# Designing an antibody Fv against Spore-associated protein A

The target was Spore-associated protein A from Actinomycetes, possibly a single domain of it: MKLMNKLGRTAASLAVVAAATTGVTVSGVGTASAGAYGCAGSEVSGSPRAFYGEGDYLNTVVAYVHTYWDGTNNCEVAVKQVFAGQSTRTAITLYTNWGEKTDSDYYSWYAGPVVVKGVGSCVWEEVDMWDDNGREIAQSFNGDKHNCG

The starting binder was an antibody Fv with heavy (HC) and light (LC) variable domains: VH: DVQLQESGPSLVKPSQTLSLTCSVTGDLVDRGSWSWIRKFPGNRLEYMGYVDYDGDTYYNPSLKSRISITRDTSKNQYYLDLNSVTTEDTATYYCANFYGEYWGQGTLVTVSA VL: DIVLTQSPATLSVTPGNSVSLSCRASQSVRRQLHWYQQKSHESPRLLIKFIDERESGIPSRFSGSGSGTDFTLSINSVETEDFGMYFCQQSYGDPRTFGGGTKLEIK

In silico complex, binder last:
């Protein structure tokens, strides 16, 4: 179990989180802004990516993962779509050919940022989420490699 | 091809520090994450820890006060230091990359008075 | 620590037969379950990562399956070079842990 931080994160990106929690209007148009959620660089094409839950949440987008690229690093965040504003356990793991980074703690709005060096590697990720009773609602793994350098 | 090779003493006295070197060829230490794993008599494997490409370290809690994993990117090597060893630290020590695609050949370290 | 329990401890098989090796986790390890082979006097060798992703150079007779807490390594038509120890390993929890191993031996 990787516990990086026990404090809820309601960071300076609340305005962006609020926009993300009201819909998926950002996807597909390429209106991504530079830098958000503590990530540097520009949001990449194909971002954000929808992640689905399990059980009762099988057909529910539980998080959107945003990917940013600054010329050297991939930076990702998982922005909660369920239990947003409530402190629930939320984790994002970002994988590369060379290693992985995880941010896992009780968060109100998003998990991350997780930053990995990405030059010469694709990335892929997993989102894990729990409800307000501590029951697991998502083990959403995206094995589709993306943002390959 | 990536190759890893352990080097260091095969015999260490109790209470001393066990120091091992892993030499890496075919890849850059500063681009990957690199592990130490040991195998005790009786086929029990223990993941000791790793150093990632940023130089951050992760240690097995059972070893936390005794273990140090460091690297020297100019020599393309990384290291294990295990302090205050006892006979229970007798094992074959392996270096490996993060997902275990490449392993060293292993070095038996015996801790004995 | 997340405990991985492998069964059986020893599996005797005649070459040409197929076998399945079990690994059970004390709690969910997501997809972060990996399989290694270790032959006598050799280093471990990665066979499969993330449940079912066979490593490059590993024969297709090796396959993995399972989810959450229950995992299986399958070897179709065991060959003489397959005898040795097999370990599962999880990388979800801290620390990463290995199972106790299954010895695959000739019957």
């Amino acid at each position: 179990m990787k516990l990086m931080n026990k404090l809820g994160r309601t960071a300076a990106s609340l305005a962006v989180v609020a926009a993300a929690t009201t819909g998926v209007t950002v996807s597909g148009v390429g209106t991504a802004s530079a830098g958000a959620y503590g990530c540097a660089g520009s949001e990449v094409s194909g971002s954000p990516r929808a992640f689905y839950g399990e059980g009762d949440y099988l057909n529910t987008v539980v998080a959107y993962v945003h990917t940013y690229w600054d010329g050297t690093n991939n930076c990702e965040v998982a922005v909660k779509q369920v239990f947003a504003g409530q402190s629930t356990r939320t984790a994002i793991t970002l994988y590369t050919n060379w290693g992985e980074k995880t941010d896992s703690d009780y968060y109100s709005w998003y998990a991350g940022p997780v930053v990995v060096k990405g030059v010469g590697s694709c990335v892929w990720e997993e989102v894990d989420m729990w409800d307000d009773n501590g029951r697991e609602i998502a083990q959403s793994f995206n094995g589709d490699k993306h943002n390959c350098g | 091809d990536v190759q890893l090779q352990e080097s260091g003493p095969s015999l260490v006295k109790p209470s001393q520090t066990l120091s091992l070197t892993c030499s890496v060829t075919g890849d850059l230490v500063d681009r990957g994450s690199w592990s130490w794993i040991r195998k005790f008599p009786g086929n029990r494997l223990e993941y000791m820890g790793y150093v990632d490409y940023d130089g951050d370290t992760y240690y097995n809690p059972s070893l936390k006060s005794r273990i140090s994993i460091t690297r020297d990117t100019s020599k393309n090597q990384y290291y294990l230091d295990l302090n205050s060893v006892t006979t229970e630290d007798t094992a074959t020590y392996y270096c490996a990359n993060f997902y275990g695609e490449y392993w060293g050949q292993g070095t038996l370290v015996t801790v004995s008075a | 620590d997340i405990v991985l329990t492998q069964s059986p401890a020893t599996l005797s098989v005649t070459p040409g037969n197929s076998v399945s090796l079990s690994c059970r986790a004390s709690q969910s390890v997501r997809r972060q379950l990996h399989w290694y082979q270790q032959k006598s006097h050799e280093s471990p060798r990665l066979l499969i990562k993330f449940i079912d992703e066979r490593e490059s150079g590993i024969p297709s007779r090796f396959s993995g399956s399972g989810s959450g807490t229950d995992f299986t390594l399958s070897i179709n038509s065991v060959e003489t070079e397959d005898f040795g120890m097999y370990f599962c390993q999880q990388s979800y929890g801290d620390p990463r842990t290995f199972g106790g191993g299954t010895k695959l031996e000739i019957k």

Residues are numbered sequentially along each chain, not by an antibody scheme. All structures and outcomes here were computed, and none was measured in an assay.

The modelled site lay mostly on strands of the target, which supplied Thr93, Tyr95, Thr96, Gly99 to Lys101, Val115 to Lys117, Trp124, Glu126, Asp128, Trp130, Gln139 and Phe141. Loops added Asn97, Trp98, Glu136 and Lys145. The surface thus mixed acids, lysines and aromatic rings. The starting Fv could not be placed on the target with confidence.

## Candidate 1: HC G32L, HC D56E and LC S91N

Under HC G32L, HC D56E and LC S91N, the predicted interface became weaker than that of the starting design. The swaps added bulk to CDR-H1, lengthened an acid in CDR-H2 and replaced a hydroxyl with an amide in CDR-L3. Neither design had a reliable pose, so contacts could not explain the decline. The swaps were dropped.

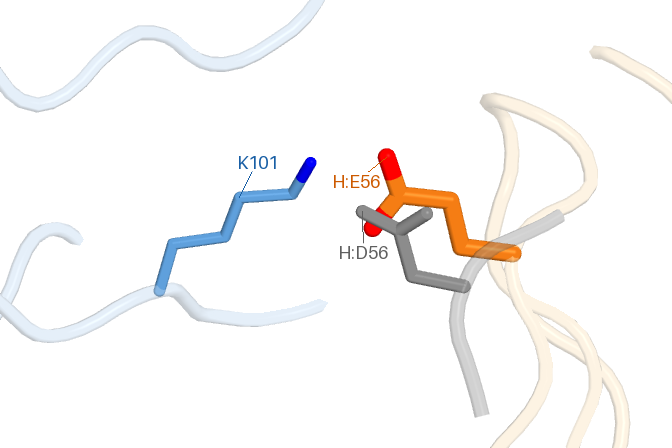
HC D56E is shown with target Lys101, with the old side chain in gray, the new one in orange and the target in blue. Each close-up shows one of several predicted models, with close polar atoms joined by dashes; the text counts only contacts that most of the models share.

## Candidate 2: HC D54E

Predicted binding after HC D54E was reduced relative to the start. This CDR-H2 swap kept the negative charge and moved it one methylene farther from the backbone. The Fv's placement remained uncertain, leaving no structural explanation, and HC Asp54 stayed.

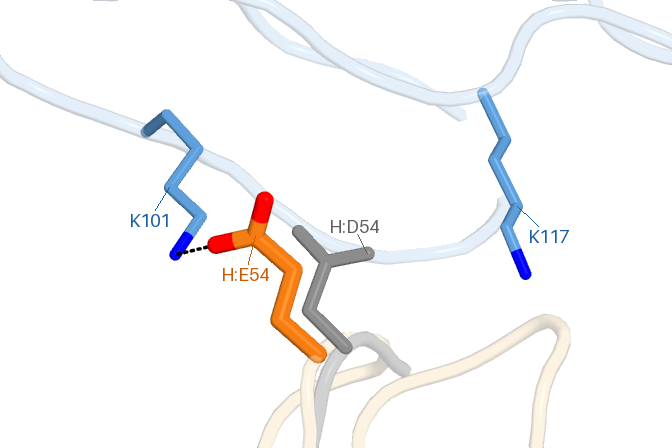
HC D54E is shown with target Lys101 and Lys117.

## Candidate 3: HC Y99E and LC S28T

The computed outcome of HC Y99E with LC S28T was a less stable complex. An aromatic ring in CDR-H3 gave way to an acid, while a CDR-L1 serine gained a methyl group. The first change was chemically the larger, but without a trustworthy pose neither could be blamed. The starting design was retained.

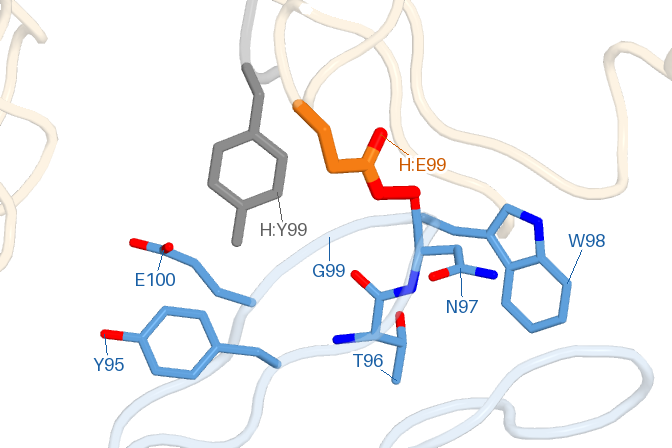
HC Y99E is shown with target Tyr95, Thr96, Asn97, Trp98, Gly99 and Glu100.

## Candidate 4: HC S33G, HC Y99R and LC F50N

When HC S33G, HC Y99R and LC F50N were applied, contact with the target was expected to weaken. CDR-H1 lost a small side chain, and rings in CDR-H3 and CDR-L2 became charged and polar groups, respectively. Aromatic rings offer broad packing surfaces, but no dependable model showed whether that mattered here. None of the swaps was kept.

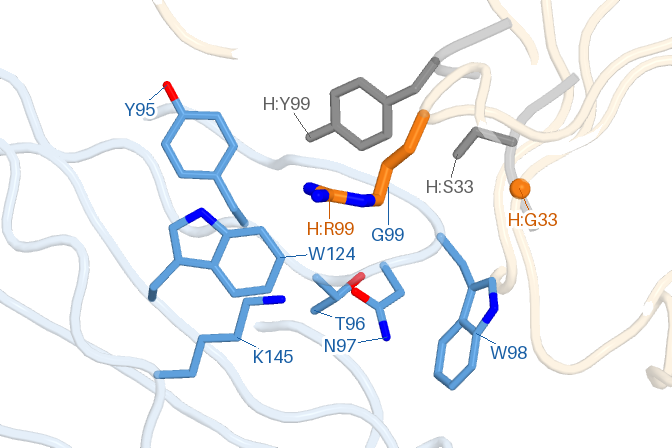
HC Y99R and HC S33G are shown with target Tyr95 to Gly99, Trp124 and Lys145.

## Candidate 5: HC F98K and LC R31L

HC F98K with LC R31L yielded a binder predicted to grip the target less firmly than the start. CDR-H3 traded a hydrophobic side chain for a positive one, and CDR-L1 did the reverse. The binding geometry was again unresolved, as was the cause, and the start remained the best design so far.

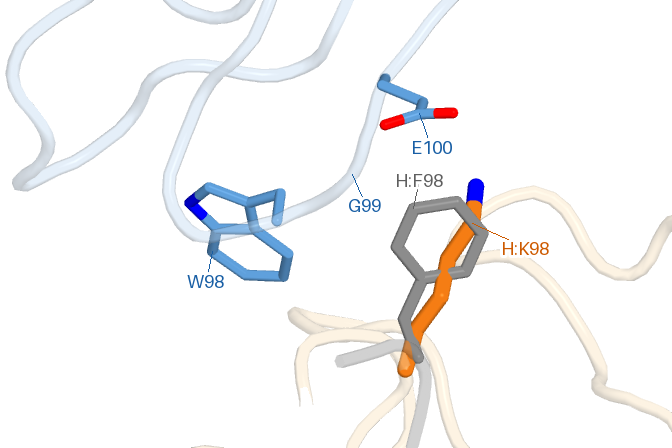
HC F98K is shown with target Trp98, Gly99 and Glu100.

## Candidate 6: LC Q32R

In the LC Q32R variant, modelled recognition of the target was better. Whereas LC Gln32 had no assignable partners, the Fv now took a defined pose. In CDR-L1, LC Arg32 formed salt bridges with target Glu100 and Glu126, hydrogen-bonded to target Thr93 and Tyr95, and rested against that tyrosine.

Arginine carries a positive group with several hydrogen-bond donors at the end of a long chain, which probably suited this cluster of acids and hydroxyls. Because the swap came alone, the gain could be credited to it, and it was carried forward.

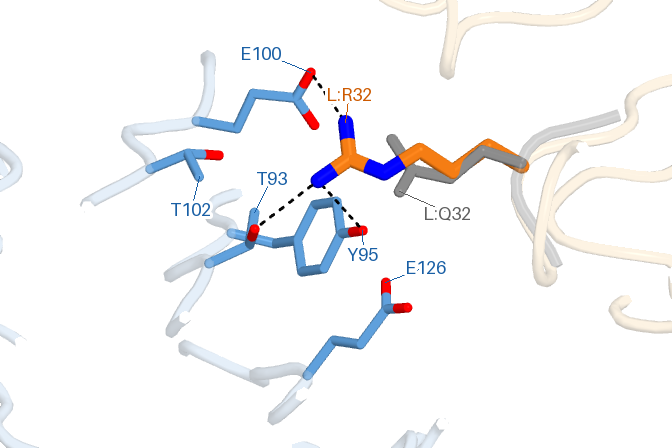
LC Q32R is shown with target Thr93, Tyr95, Glu100, Thr102 and Glu126.

## Candidate 7: HC Y99F and LC P95N

Under HC Y99F and LC P95N, the computed interface became stronger than that of candidate 6. HC Tyr99 had packed against target Asn97 and hydrogen-bonded to the backbone of target Thr96. Phenylalanine, lacking the hydroxyl, kept only the packing. LC position 95, in CDR-L3, made no lasting contact as either proline or asparagine.

Elsewhere, HC Ser33 lost a hydrogen bond to the backbone of target Trp98, and LC Arg32 stopped packing against target Tyr95. These losses did not explain the gain. Removing proline may have let CDR-L3 adjust, but that swap was never tested alone. Both swaps were carried forward.

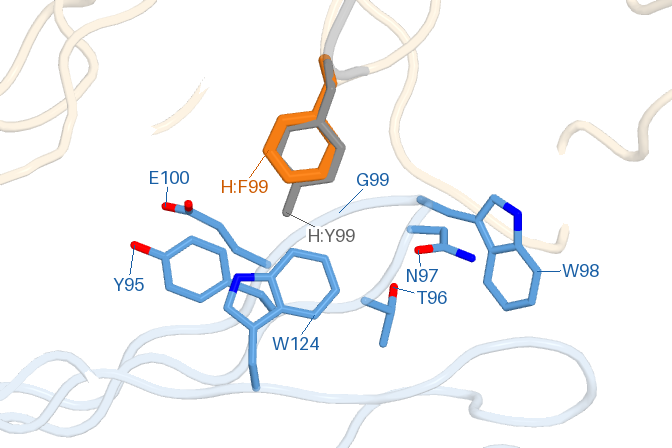
HC Y99F is shown with target Tyr95 to Glu100 and Trp124.

## Candidate 8: HC D54E

Predicted binding after HC D54E, this time made on candidate 7, was reduced. HC Asp54 had formed a salt bridge with target Lys101. Glutamate preserved the bridge and added packing against the same lysine, so the contacts gave no clear reason for the decline. The longer, more flexible side chain may have cost more to hold in place. Aspartate was retained.

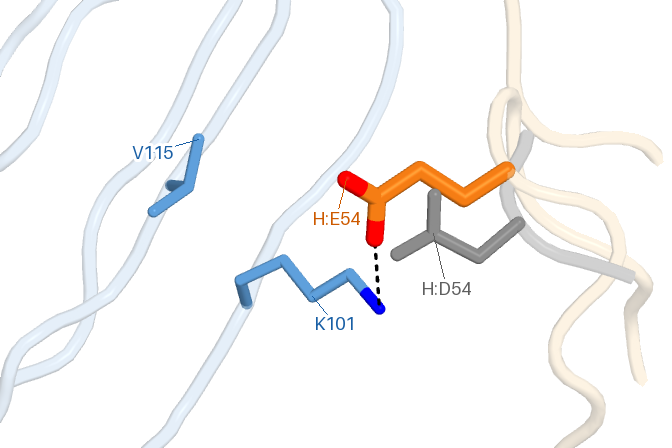
HC D54E is shown with target Lys101 and Val115.

## Candidate 9: HC D54L and LC R32G

The modelled outcome of HC D54L with LC R32G was a greatly destabilized complex. In candidate 7, HC Asp54 had paired with target Lys101, while LC Arg32 had engaged target Thr93, Tyr95, Glu100 and Glu126. Neither leucine nor glycine could form a salt bridge, and the Fv no longer had a credible pose. Removing charged anchors from both chains was the likely cause, although their shares could not be separated. Both swaps were discarded.

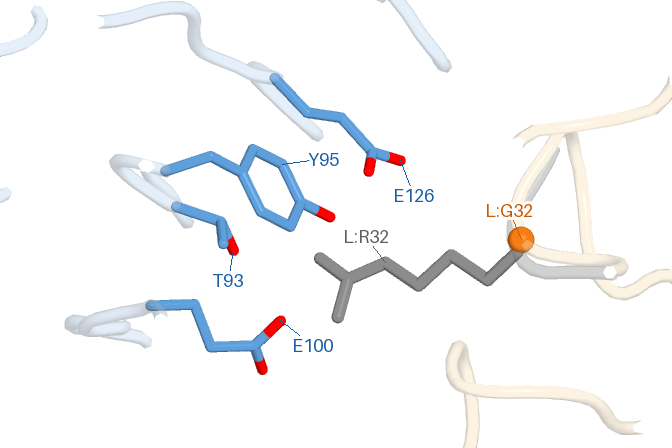
LC R32G is shown with target Thr93, Tyr95, Glu100 and Glu126, with the variant laid onto the earlier design's pose.

## Candidate 10: HC G32N and LC R30E

When HC G32N and LC R30E were applied, contact with the target was predicted to weaken. HC Asn32 packed against target Trp98, which glycine had only grazed. In CDR-L1, LC Arg30 had formed a salt bridge with target Glu136 and leaned on target Gln139, whereas glutamate merely brushed target Gln139, Ser140 and Phe141.

Other contacts shifted too. HC Asp30 lost its salt bridge to target Lys117, and HC Arg31 exchanged packing against target Trp98 for a backbone hydrogen bond to that lysine. HC Tyr53 gave up a hydrogen bond to the backbone of target Val115 and met target Trp98. An acid near target Glu136 may have been repelled, but neither swap was isolated. Candidate 7 remained the best design so far.

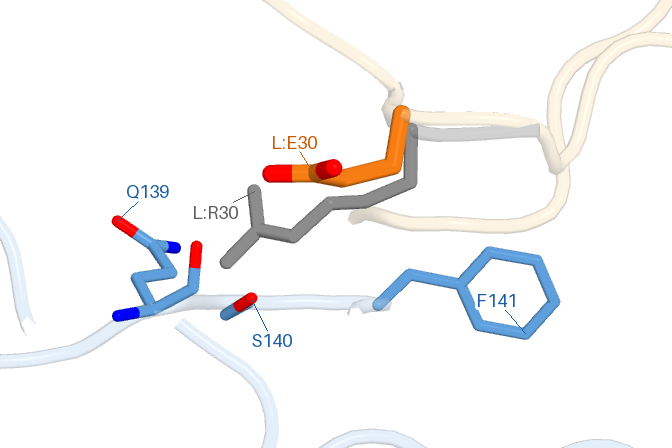
LC R30E is shown with target Gln139, Ser140 and Phe141, with the old binder laid onto the new pose.

## Candidate 11: HC Y58I and HC F99Q

HC Y58I with HC F99Q yielded a binder expected to grip far less firmly than candidate 7. HC Tyr58, in CDR-H2, had made no persistent target contact, while HC Phe99 had lain against target Asn97. With both rings gone, the Fv could not be placed reliably. Loss of the CDR-H3 packing was a plausible cause, though HC Tyr58 might have supported its own loop. Neither swap was kept.

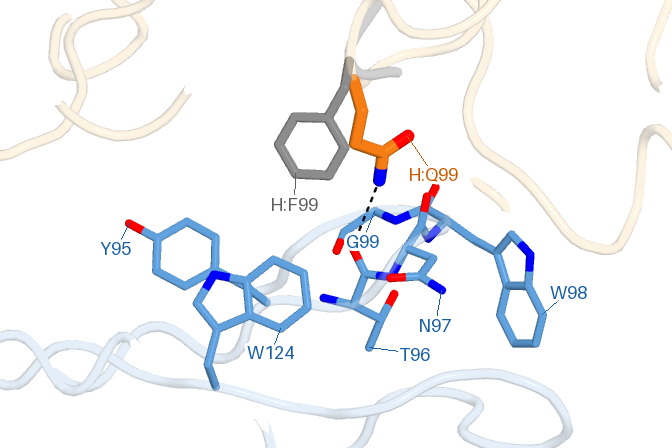
HC F99Q is shown with target Tyr95 to Gly99 and Trp124.

## Candidate 12: HC D54Y and HC D56Q

In the variant with HC D54Y and HC D56Q, predicted recognition was much poorer. Both aspartates had formed salt bridges with target Lys101. Afterwards, HC Tyr54 hydrogen-bonded to the backbone of target Val115, and HC Gln56 offered the lysine only a hydrogen bond. HC Tyr53 also lost its packing against that lysine, and HC Asp30 its bridge to target Lys117. Neutral partners appeared to be poor substitutes for acids here, and the aspartates stayed.

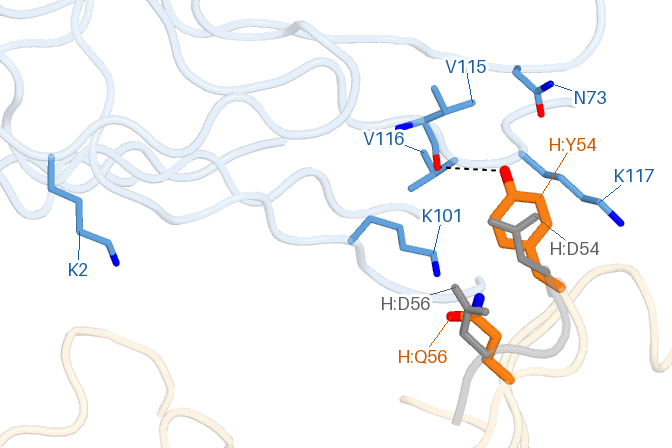
HC D54Y and HC D56Q are shown with target residues including Lys101, Val115, Val116 and Lys117.

## Candidate 13: LC R30G, LC R31Y and LC D52S

Under LC R30G, LC R31Y and LC D52S, the predicted interface became much stronger than that of candidate 7. LC Gly30 gave up arginine's salt bridge to target Glu136 and packing against target Gln139, but its backbone hydrogen-bonded to that glutamine, as did the backbone of LC Ser28. LC Tyr31 took over arginine's packing against target Phe141. LC position 52, in CDR-L2, had no stable contact before or after.

HC Phe99 gained packing against target Trp124, and HC Ser33 recovered its bond to the backbone of target Trp98. Three pairings were lost: HC Asp30 with target Lys117, HC Tyr53 with target Val115, and LC Arg32 with target Glu100.

Glycine may have let CDR-L1 approach more closely, and tyrosine may have matched the target's ring better, but no single swap could take the credit. All three were carried forward.

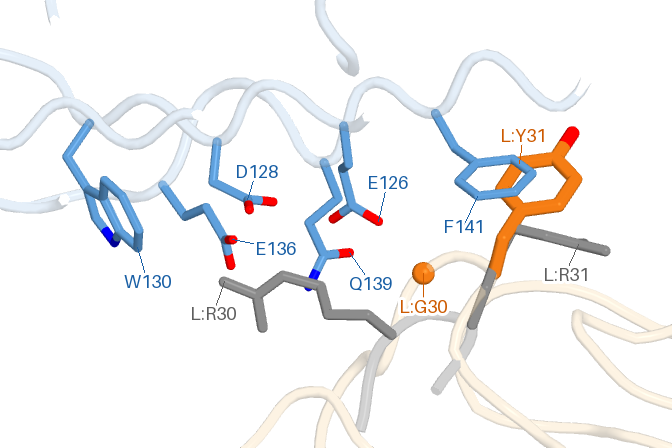
LC R30G and LC R31Y are shown with target Glu126, Asp128, Trp130, Glu136, Gln139 and Phe141.

## Candidate 14: HC F99Y

Predicted binding after HC F99Y was essentially unchanged from candidate 13. Tyrosine kept the packing against target Asn97 and Trp124 and added hydrogen bonds to the backbone of target Thr96 and Gly99. HC Tyr53 gained one to the backbone of target Lys117.

The new bonds may only have repaid the cost of taking polar groups out of water. The near tie suggested that the ring was the useful feature, and cautioned against crediting candidate 7's gain to HC Y99F alone. Phenylalanine stayed.

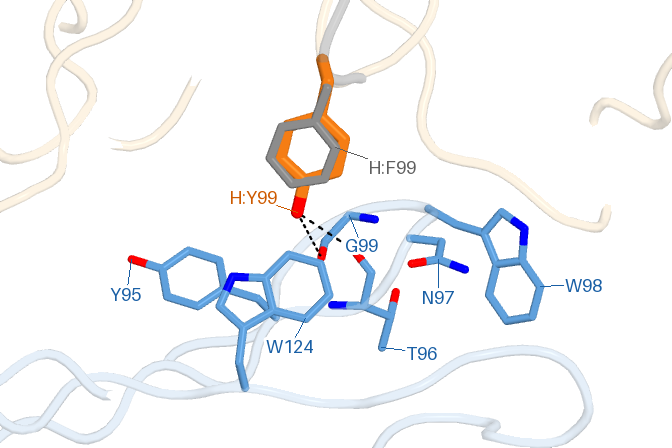
HC F99Y is shown with target Tyr95 to Gly99 and Trp124.

## The resulting design

Candidate 13 was the best overall: VH: DVQLQESGPSLVKPSQTLSLTCSVTGDLVDRGSWSWIRKFPGNRLEYMGYVDYDGDTYYNPSLKSRISITRDTSKNQYYLDLNSVTTEDTATYYCANFFGEYWGQGTLVTVSA VL: DIVLTQSPATLSVTPGNSVSLSCRASQSVGYRLHWYQQKSHESPRLLIKFISERESGIPSRFSGSGSGTDFTLSINSVETEDFGMYFCQQSYGDNRTFGGGTKLEIK

It carried HC Y99F together with LC R30G, R31Y, Q32R, D52S and P95N. Its interface was modelled with confidence, and its predicted binding was far better than that of the start.

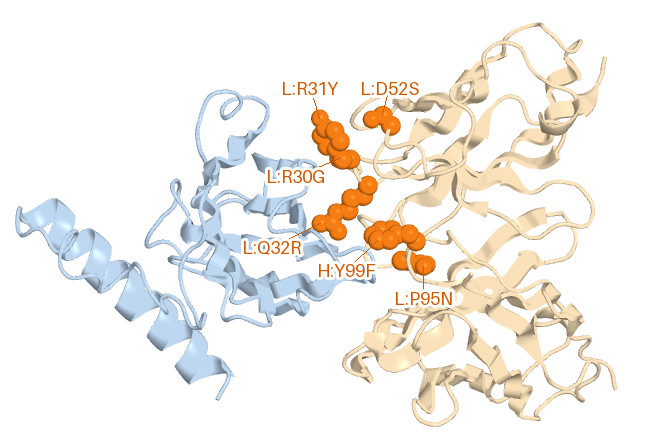
The whole final complex is shown with the target in pale blue, the binder in pale orange and the side chains that differ from the start as orange spheres.

## What this target wants from a binder

The predictions favored complementary charge. The clearest case was LC Arg32, which finally paired with target Glu126 and Asp128 and hydrogen-bonded to target Thr93 and Tyr95. The short acids HC Asp52, Asp54 and Asp56 gathered around target Lys101. LC Arg96 paired with target Glu100, and LC Glu53 with target Lys145, although neither was varied.

The models also favored aromatic packing: phenylalanine or tyrosine at HC position 99 against target Asn97 and Trp124, HC Phe98 against target Gly99 and Glu100, and LC Phe50 against target Tyr95, Trp124 and Phe141. In CDR-L1, the favored combination put LC Gly30 beside target Gln139 and LC Tyr31 on target Phe141. Hydrogen bonds tied HC Ser33 to target Trp98 and LC Tyr92 to target Glu136.

The predictions argued against lengthening HC Asp54. Less directly, because the swaps came in groups, they disfavored neutralizing the CDR-H2 acids, removing LC Arg32, placing an acid at LC position 30, and replacing the CDR-H3 rings with flexible polar or charged side chains.